Scientist: The target is a bacterial DUF3052 domain-containing protein: MAGYSGKSLGDKLGLKAGMKVYFKNLPEEVQKELKEHIKEIKIVKTVKGTLDYLHVFEKETKELKKQFPKLVENLAEKGMIWISWPKGSSKVPTDLNENIVREIGLELGIVDVKVCAVSEIWSGLKFYKRKK

The starting binder is a nanobody, numbered sequentially along its chain: QVQLQESGGGSVQAGGSLTLSCAASGYVFELFTMGWFRQAPGKENEGVAAISSNGDRITYADSVKGRFTISRDNAKDTVYLRMNSLKPEDTAIYYCASLLGFDGGTYDVLYWGQGTQVTVSS

The predicted pose of the binder on its target:
Amino acid sequence: MAGYSGKSLGDKLGLKAGMKVYFKNLPEEVQKELKEHIKEIKIVKTVKGTLDYLHVFEKETKELKKQFPKLVENLAEKGMIWISWPKGSSKVPTDLNENIVREIGLELGIVDVKVCAVSEIWSGLKFYKRKK
Amino acid sequence: QVQLQESGGGSVQAGGSLTLSCAASGYVFELFTMGWFRQAPGKENEGVAAISSNGDRITYADSVKGRFTISRDNAKDTVYLRMNSLKPEDTAIYYCASLLGFDGGTYDVLYWGQGTQVTVSS
């Protein structure tokens, strides 16, 4: 049966013990929500090798376009990429929205599968590599 | 494996100064708040200072404010505690810690250091 669906952010985001994980600009409020998972995952400093989970928090389209290809190049076949941007309801300036983030990912050949709130401030869009 | 290793402890006369360092390895240091804690003989562990991941927020215990300075160097994966105007009541084992979040209050400790002794004689 499903466990605590919706109980923890880490479960909602698909973090699992033993994953090799990259974070960029991880907000402190998100860190606190991930405390149960952080001790069980292998956080890496750089986007190198083959990673199970990559999550970047971005505000600007040009910065996202610069980094996203490297995320895809280092994504494991069954791994996931989360891109987060500030919600329209936040006061945080951004030129990103769900449609722009989706378009960039699709142009790189990966597919979006899920959108959700990551915190009061941040939305997230989840991507996987295409399967045949 | 995660390791937090303190250094720079020792004995000093009251009014003296010491600088503690804590070198981190085995995890991504710059993502996390860092703090210094201390435990004097027969007393509870207490927070001394904390510094946010990018260094833009800092807190101190009232007992050390104005005398101690916390800083960090994310390029070297190191946090520091500069201790001036030391008093006998500062005698303790000092621990660095990697913390989850920054809220100026009770912290969830992710990793603890090994500890270094500071002894201040009158």

All structures and binding effects here are computed predictions, not measurements.

How would binding shift if the binder took on F32A/D108S/L110G?

Colleague: It would likely weaken greatly. In the starting binder, our template, F32 rests against target Q31 and I38, L110 against target I38 and K39, and D108 forms a salt bridge with target K35. The mutant has no reliable pose, plausibly because it sheds both hydrophobic surface and a complementary charge.

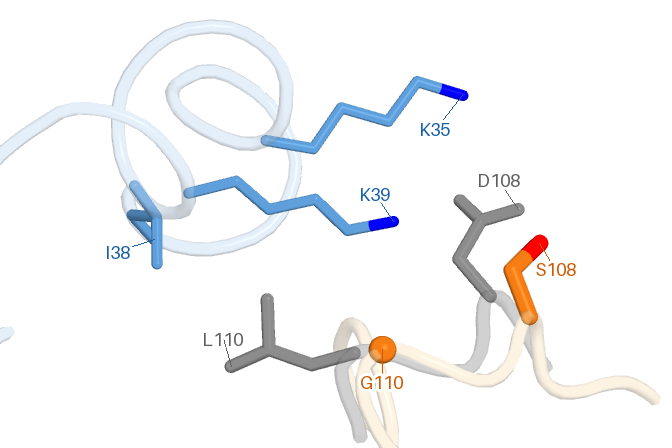
Binder L110G and D108S are overlaid on the template's pose, with old side chains gray, new ones orange and target K35, I38 and K39 blue. Each close-up shows one of several predicted models, with close polar atoms joined by dashes; the text goes by what most predictions agree on, which may be fewer bonds.

Scientist: Does V28I/L100Y/D108V weaken or strengthen the binder's grip?

Colleague: It is predicted to weaken it sharply. Binder V28 lies against target I43, V44 and K45, while L100 and D108 meet target K35. No convincing complex emerges. Valine cannot keep the salt bridge, and tyrosine may crowd the target's helix.

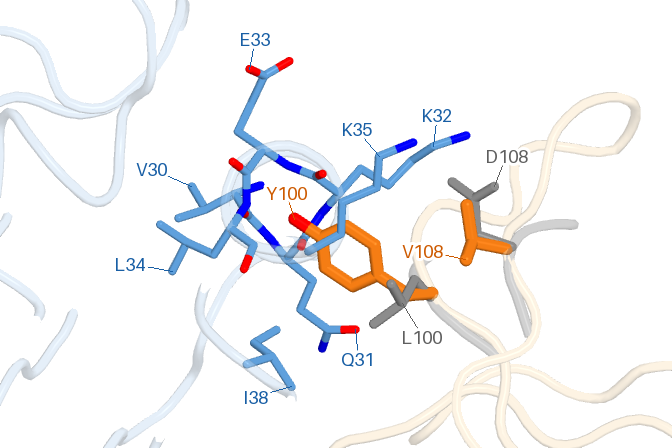
Binder L100Y and D108V are overlaid on the template's pose near target Q31, K32, K35 and I38.

Scientist: Does E30D/G101Y help or hurt?

Colleague: It hurts, by prediction. Binder E30 pairs with target K45, and G101 only grazes target E28, Q31 and K32. The shorter aspartate may struggle to reach the lysine, but the mutant's placement is too uncertain to tell which replacement matters.

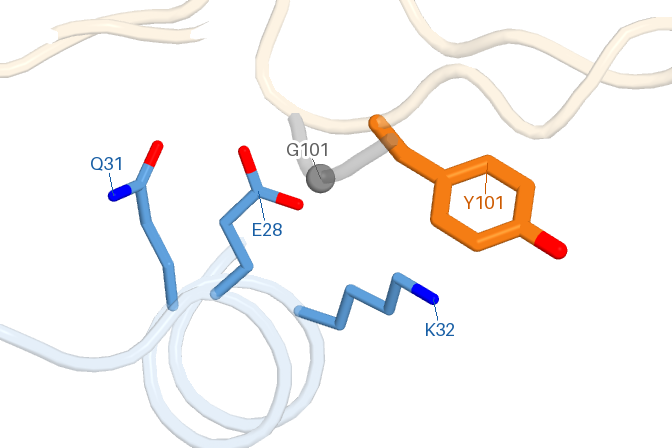
Binder G101Y is shown with target E28, Q31 and K32.

Scientist: Is V28Y/L99S/G101N likely to gain or lose affinity?

Colleague: It is likely to lose a great deal. Binder L99 and G101 scarcely reach the target, whereas V28 sits against target I43, V44 and K45. Tyrosine might be too large there, or serine might loosen CDR3, though there is no dependable pose to support either idea.

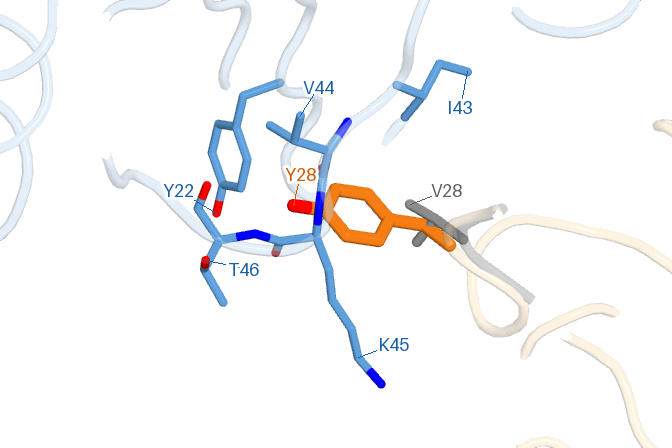
Binder V28Y is overlaid on the template's pose beside target I43, V44 and K45.

Scientist: How would binding shift with L100V/D108E?

Colleague: It would probably stay about the same, so the template stands. Binder E108 keeps the salt bridge to target K35, suggesting either acid serves, and position 100 moves from target K35 to Q31. Binder T33 and G101 gain hydrogen bonds to target E28, perhaps offsetting the salt bridges lost from binder R57 to target E28 and binder D103 to target K32.

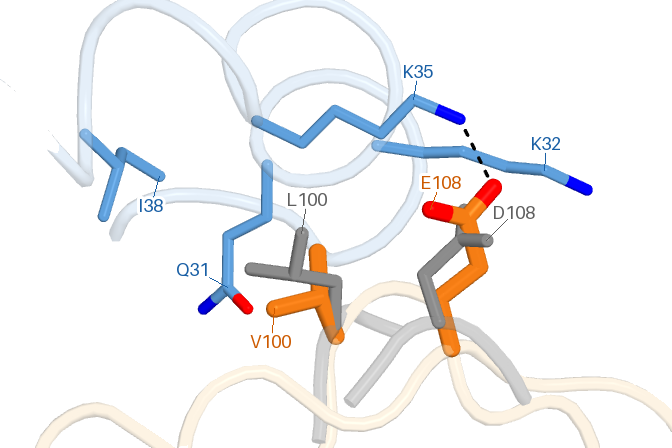
Binder L100V and D108E are shown with target Q31, K32, K35 and I38.

Scientist: Does S53K/G101Y/L110M weaken or strengthen the grip?

Colleague: It is predicted to strengthen it, and this mutant becomes the template. Binder S53 only brushes target E28, but the longer K53 hydrogen-bonds to target Q31 and the L26 backbone. Binder Y101 lays a ring against target Q31, K32 and K35, where glycine offers no side chain. Binder T33 and F102 also gain hydrogen bonds to target E28, and L100 to target Q31.

These gains seem to outweigh losses that include position 110's packing against target I38 and K39, and binder R57's salt bridge. G101Y also appears in a losing mutant, so its companions evidently matter.

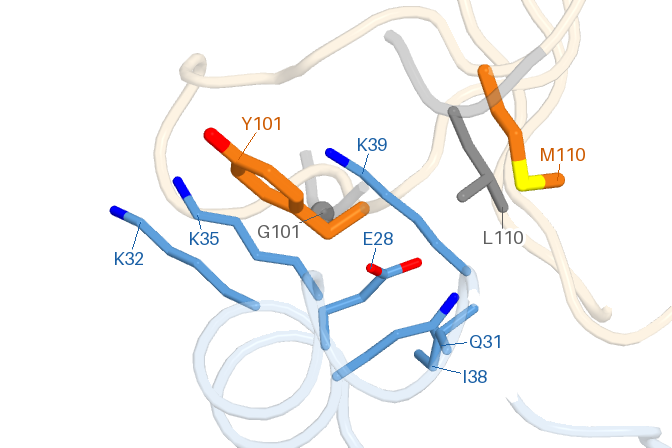
Binder G101Y and L110M are shown with target Q31, K32, K35, I38 and K39.

Scientist: Does L31T/Y101P help or hurt?

Colleague: It is expected to hurt badly. Binder L31 nestles against target F23, L26 and I43, with a backbone hydrogen bond to target Q31. The mutant finds no settled pose. Threonine is probably too small and polar for that hydrophobic patch, while proline removes the tyrosine ring and constrains CDR3.

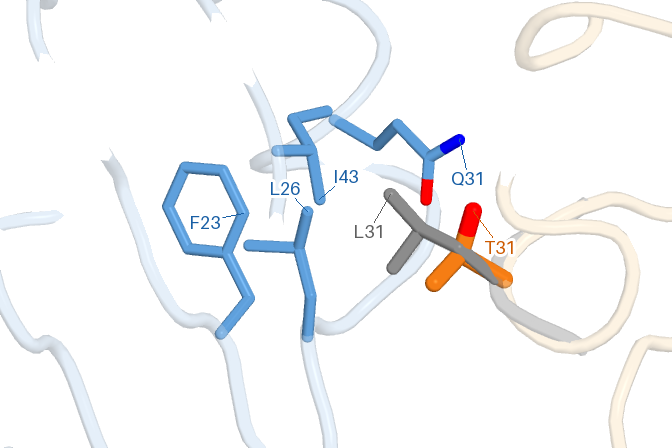
Binder L31T is overlaid on the template's pose among target F23, L26, Q31 and I43.

Scientist: Assess whether L31P/Y101E/F102Y is likely to gain or lose affinity.

Colleague: It is likely to lose heavily. The packing side chains of binder L31 and Y101 are again replaced, along with F102, which has a backbone hydrogen bond to target E28. With no trustworthy pose, I can only infer that proline distorts CDR1 and glutamate substitutes poorly for a ring, even beside lysines.

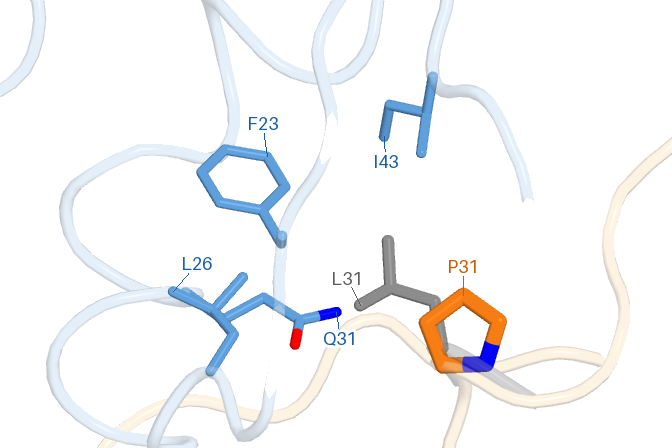
Binder L31P is overlaid on the template's pose among target F23, L26, Q31 and I43.

Scientist: How would binding shift with L31F/D103I?

Colleague: It would probably strengthen greatly, making this the template. Binder F31 keeps leucine's contacts and extends its packing to target Q31 and I38, so the ring seems to fill the patch better. Binder I103 adds target E28 to aspartate's contacts with E29 and K32, and binder M110 now reaches target K39. The two replacements arrive together, so neither earns sole credit.

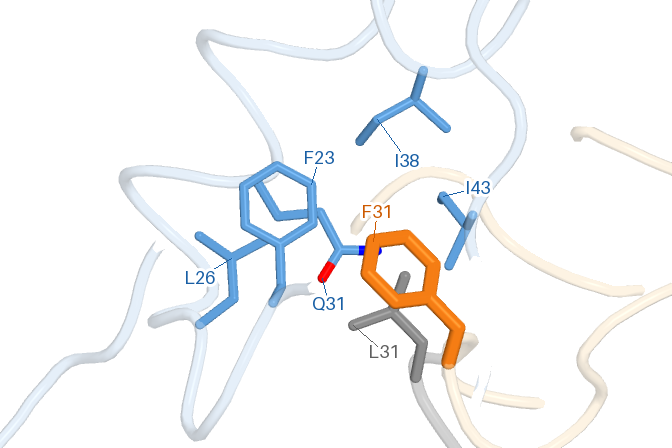
Binder L31F is shown with target F23, L26, Q31, I38 and I43.

Scientist: Does T33G/L100V/I103D loosen or tighten the grip?

Colleague: It tightens the predicted grip, and all three replacements carry forward into the template. Binder G33 gives up the hydrogen bond to target E28. Binder V100 preserves leucine's packing against target K35, I38 and K39 and its backbone bond to Q31. The restored D103 trades packing for a salt bridge with target K32, which also gains a hydrogen bond from binder T106. Better pairing with that lysine may contribute, although binder D108 now sits near the like-charged target E36.

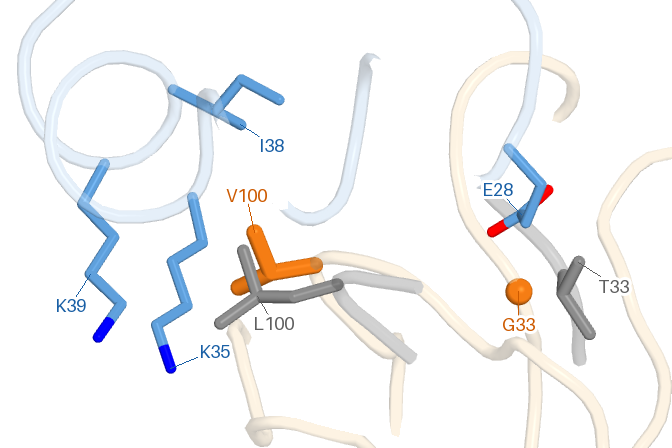
Binder L100V and T33G are shown with target E28, K35, I38 and K39.

Scientist: Does V28I/F31W/S52E help or hurt?

Colleague: It hurts severely in the prediction, leaving no credible pose. Tryptophan may overfill the patch around target F23 that binder F31 occupies, and isoleucine may fit less well than V28 along target I43 to K45. Binder S52 just skims target E28, so a glutamate there could be repelled.

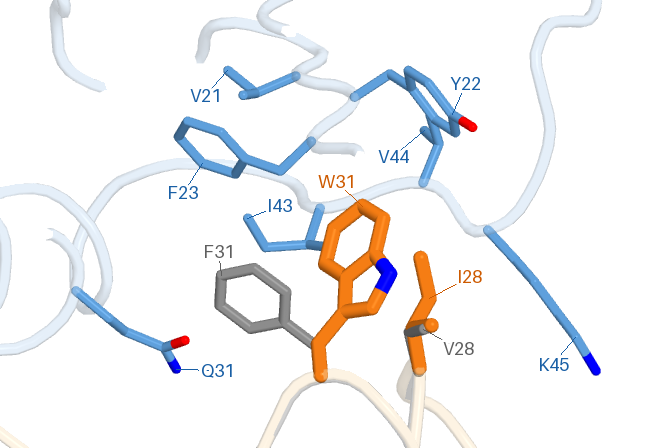
Binder F31W and V28I are overlaid on the template's pose near target F23, Q31, I43, V44 and K45.

Scientist: Is F32P/V100Q likely to gain or lose affinity?

Colleague: A large loss is likely. Binder F32 and V100 both lean on target I38, and the mutant cannot be placed with confidence. Proline and polar glutamine presumably cover that hydrophobic side chain poorly, and proline may also bend CDR1.

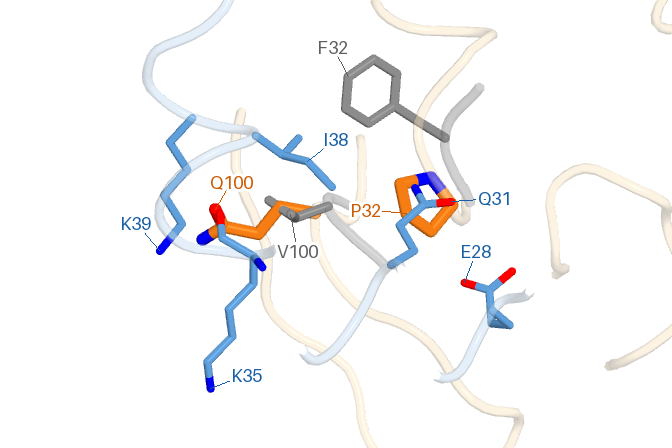
Binder V100Q and F32P are overlaid on the template's pose near target Q31, K35, I38 and K39.

Scientist: How would binding shift with V28I/F31L/Y101G?

Colleague: It would likely weaken greatly. Binder I28 loses touch with target V44, and L31 keeps only target I43 among phenylalanine's packing partners. Binder G101 makes a backbone hydrogen bond to target Q31 but gives up the ring's packing, while V100 loses its own bond to Q31 and its contact with target I38. Thinner packing is a plausible cause.

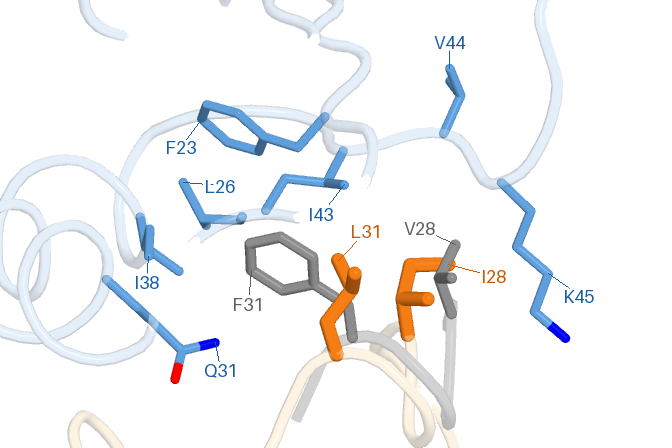
Binder F31L and V28I are shown with target F23, L26, I38, I43, V44 and K45.

Scientist: Does F31L/K53S/Y101G weaken or strengthen the grip?

Colleague: It weakens the modelled grip drastically. All three positions return to their starting residues. Binder L31 and G101 have backbone bonds to target Q31 but none of the rings' packing, and S53 bonds to target E28 instead of L26 and Q31. Those polar contacts apparently cannot replace what the larger side chains supply together.

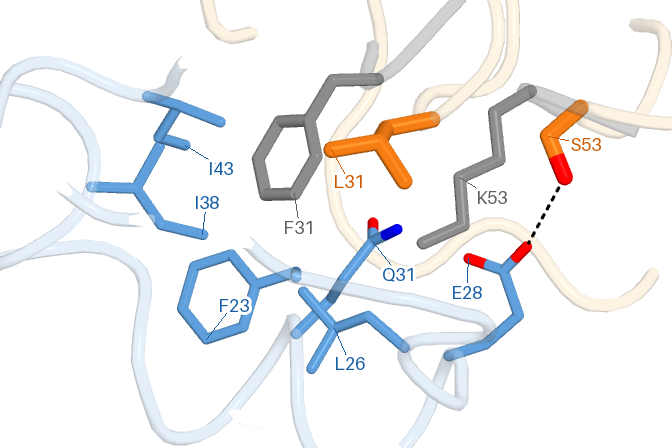
Binder F31L and K53S are shown with target F23, L26, E28, Q31, I38 and I43.

Scientist: Does S52Y/V100A help or hurt?

Colleague: It is predicted to hurt a lot. Binder A100 keeps the backbone bond to target Q31 but seems too short to reach K35, I38 and K39. Binder Y52 presses against target E28, which serine hardly meets. The binder may shift as well, since F31 loses target I38 and its bond to Q31, and K53 loses its bond to target L26.

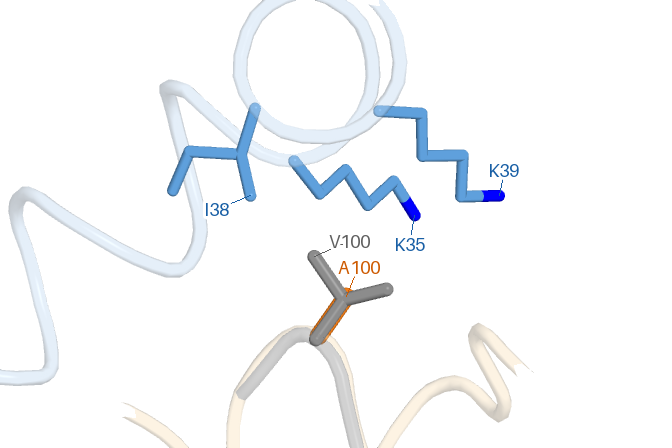
Binder V100A is shown with target K35, I38 and K39.

Scientist: Assess whether D103R/D108R is likely to gain or lose affinity.

Colleague: It is likely to lose a great deal. In the template, D103 and D108 form salt bridges with target K32 and K39, respectively. The mutant has no reliable pose, probably because arginines face lysines, a cost that seems to outweigh any relief near target E36.

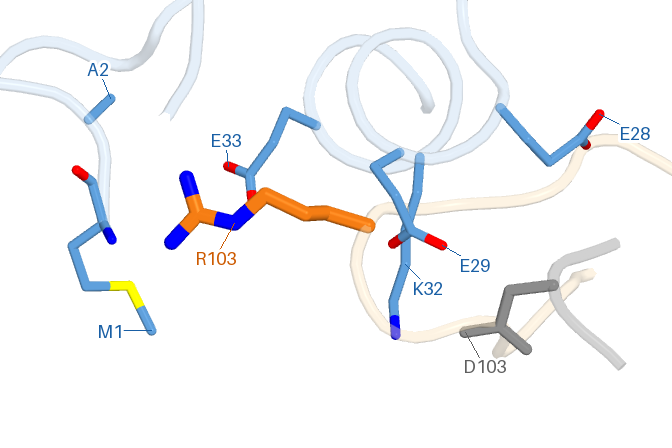
Binder D103R is overlaid on the template's pose near target E28, E29, K32 and E33.

Scientist: Which design comes out best overall?

Colleague: The one carrying L31F/T33G/S53K/L100V/G101Y/L110M, which has a confidently modelled interface and is predicted to bind far better than the start: QVQLQESGGGSVQAGGSLTLSCAASGYVFEFFGMGWFRQAPGKENEGVAAISKNGDRITYADSVKGRFTISRDNAKDTVYLRMNSLKPEDTAIYYCASLVYFDGGTYDVMYWGQGTQVTVSS

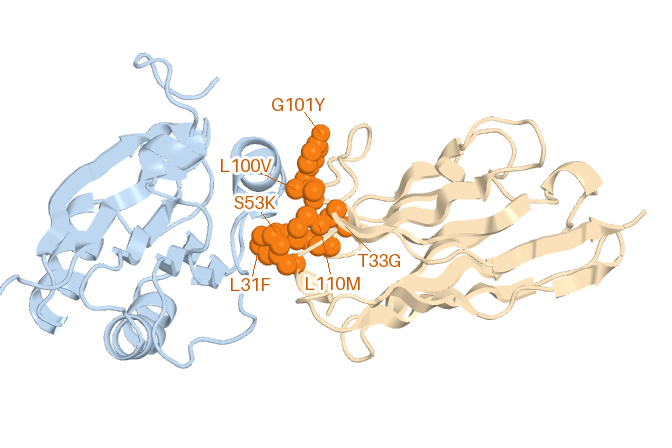
The whole final complex is shown with the target pale blue, the binder pale orange and side chains that differ from the start as orange spheres.

Scientist: What does this target want from a binder?

Colleague: The predictions favor close hydrophobic packing bordered by complementary charges, though every mutant combines replacements, so single-position preferences are inferences. In CDR1, they favor phenylalanine at 31 against target F23, L26, I38 and I43, flanked by binder V28 and F32. In CDR3, they favor valine or leucine at 100 and tyrosine at 101 along the target helix bearing Q31 and K35.

Around that core, they favor binder K53 for hydrogen bonds to target L26 and Q31, and the acids E30, D103 and D108 opposite target K45, K32 and K39. Position 103 also accommodates isoleucine.

They disfavor mutants with proline at binder 31, 32 or 101, threonine or tryptophan at 31, larger residues at 28 or 52, alanine, glutamine or tyrosine at 100, or positive charges facing the target's lysines.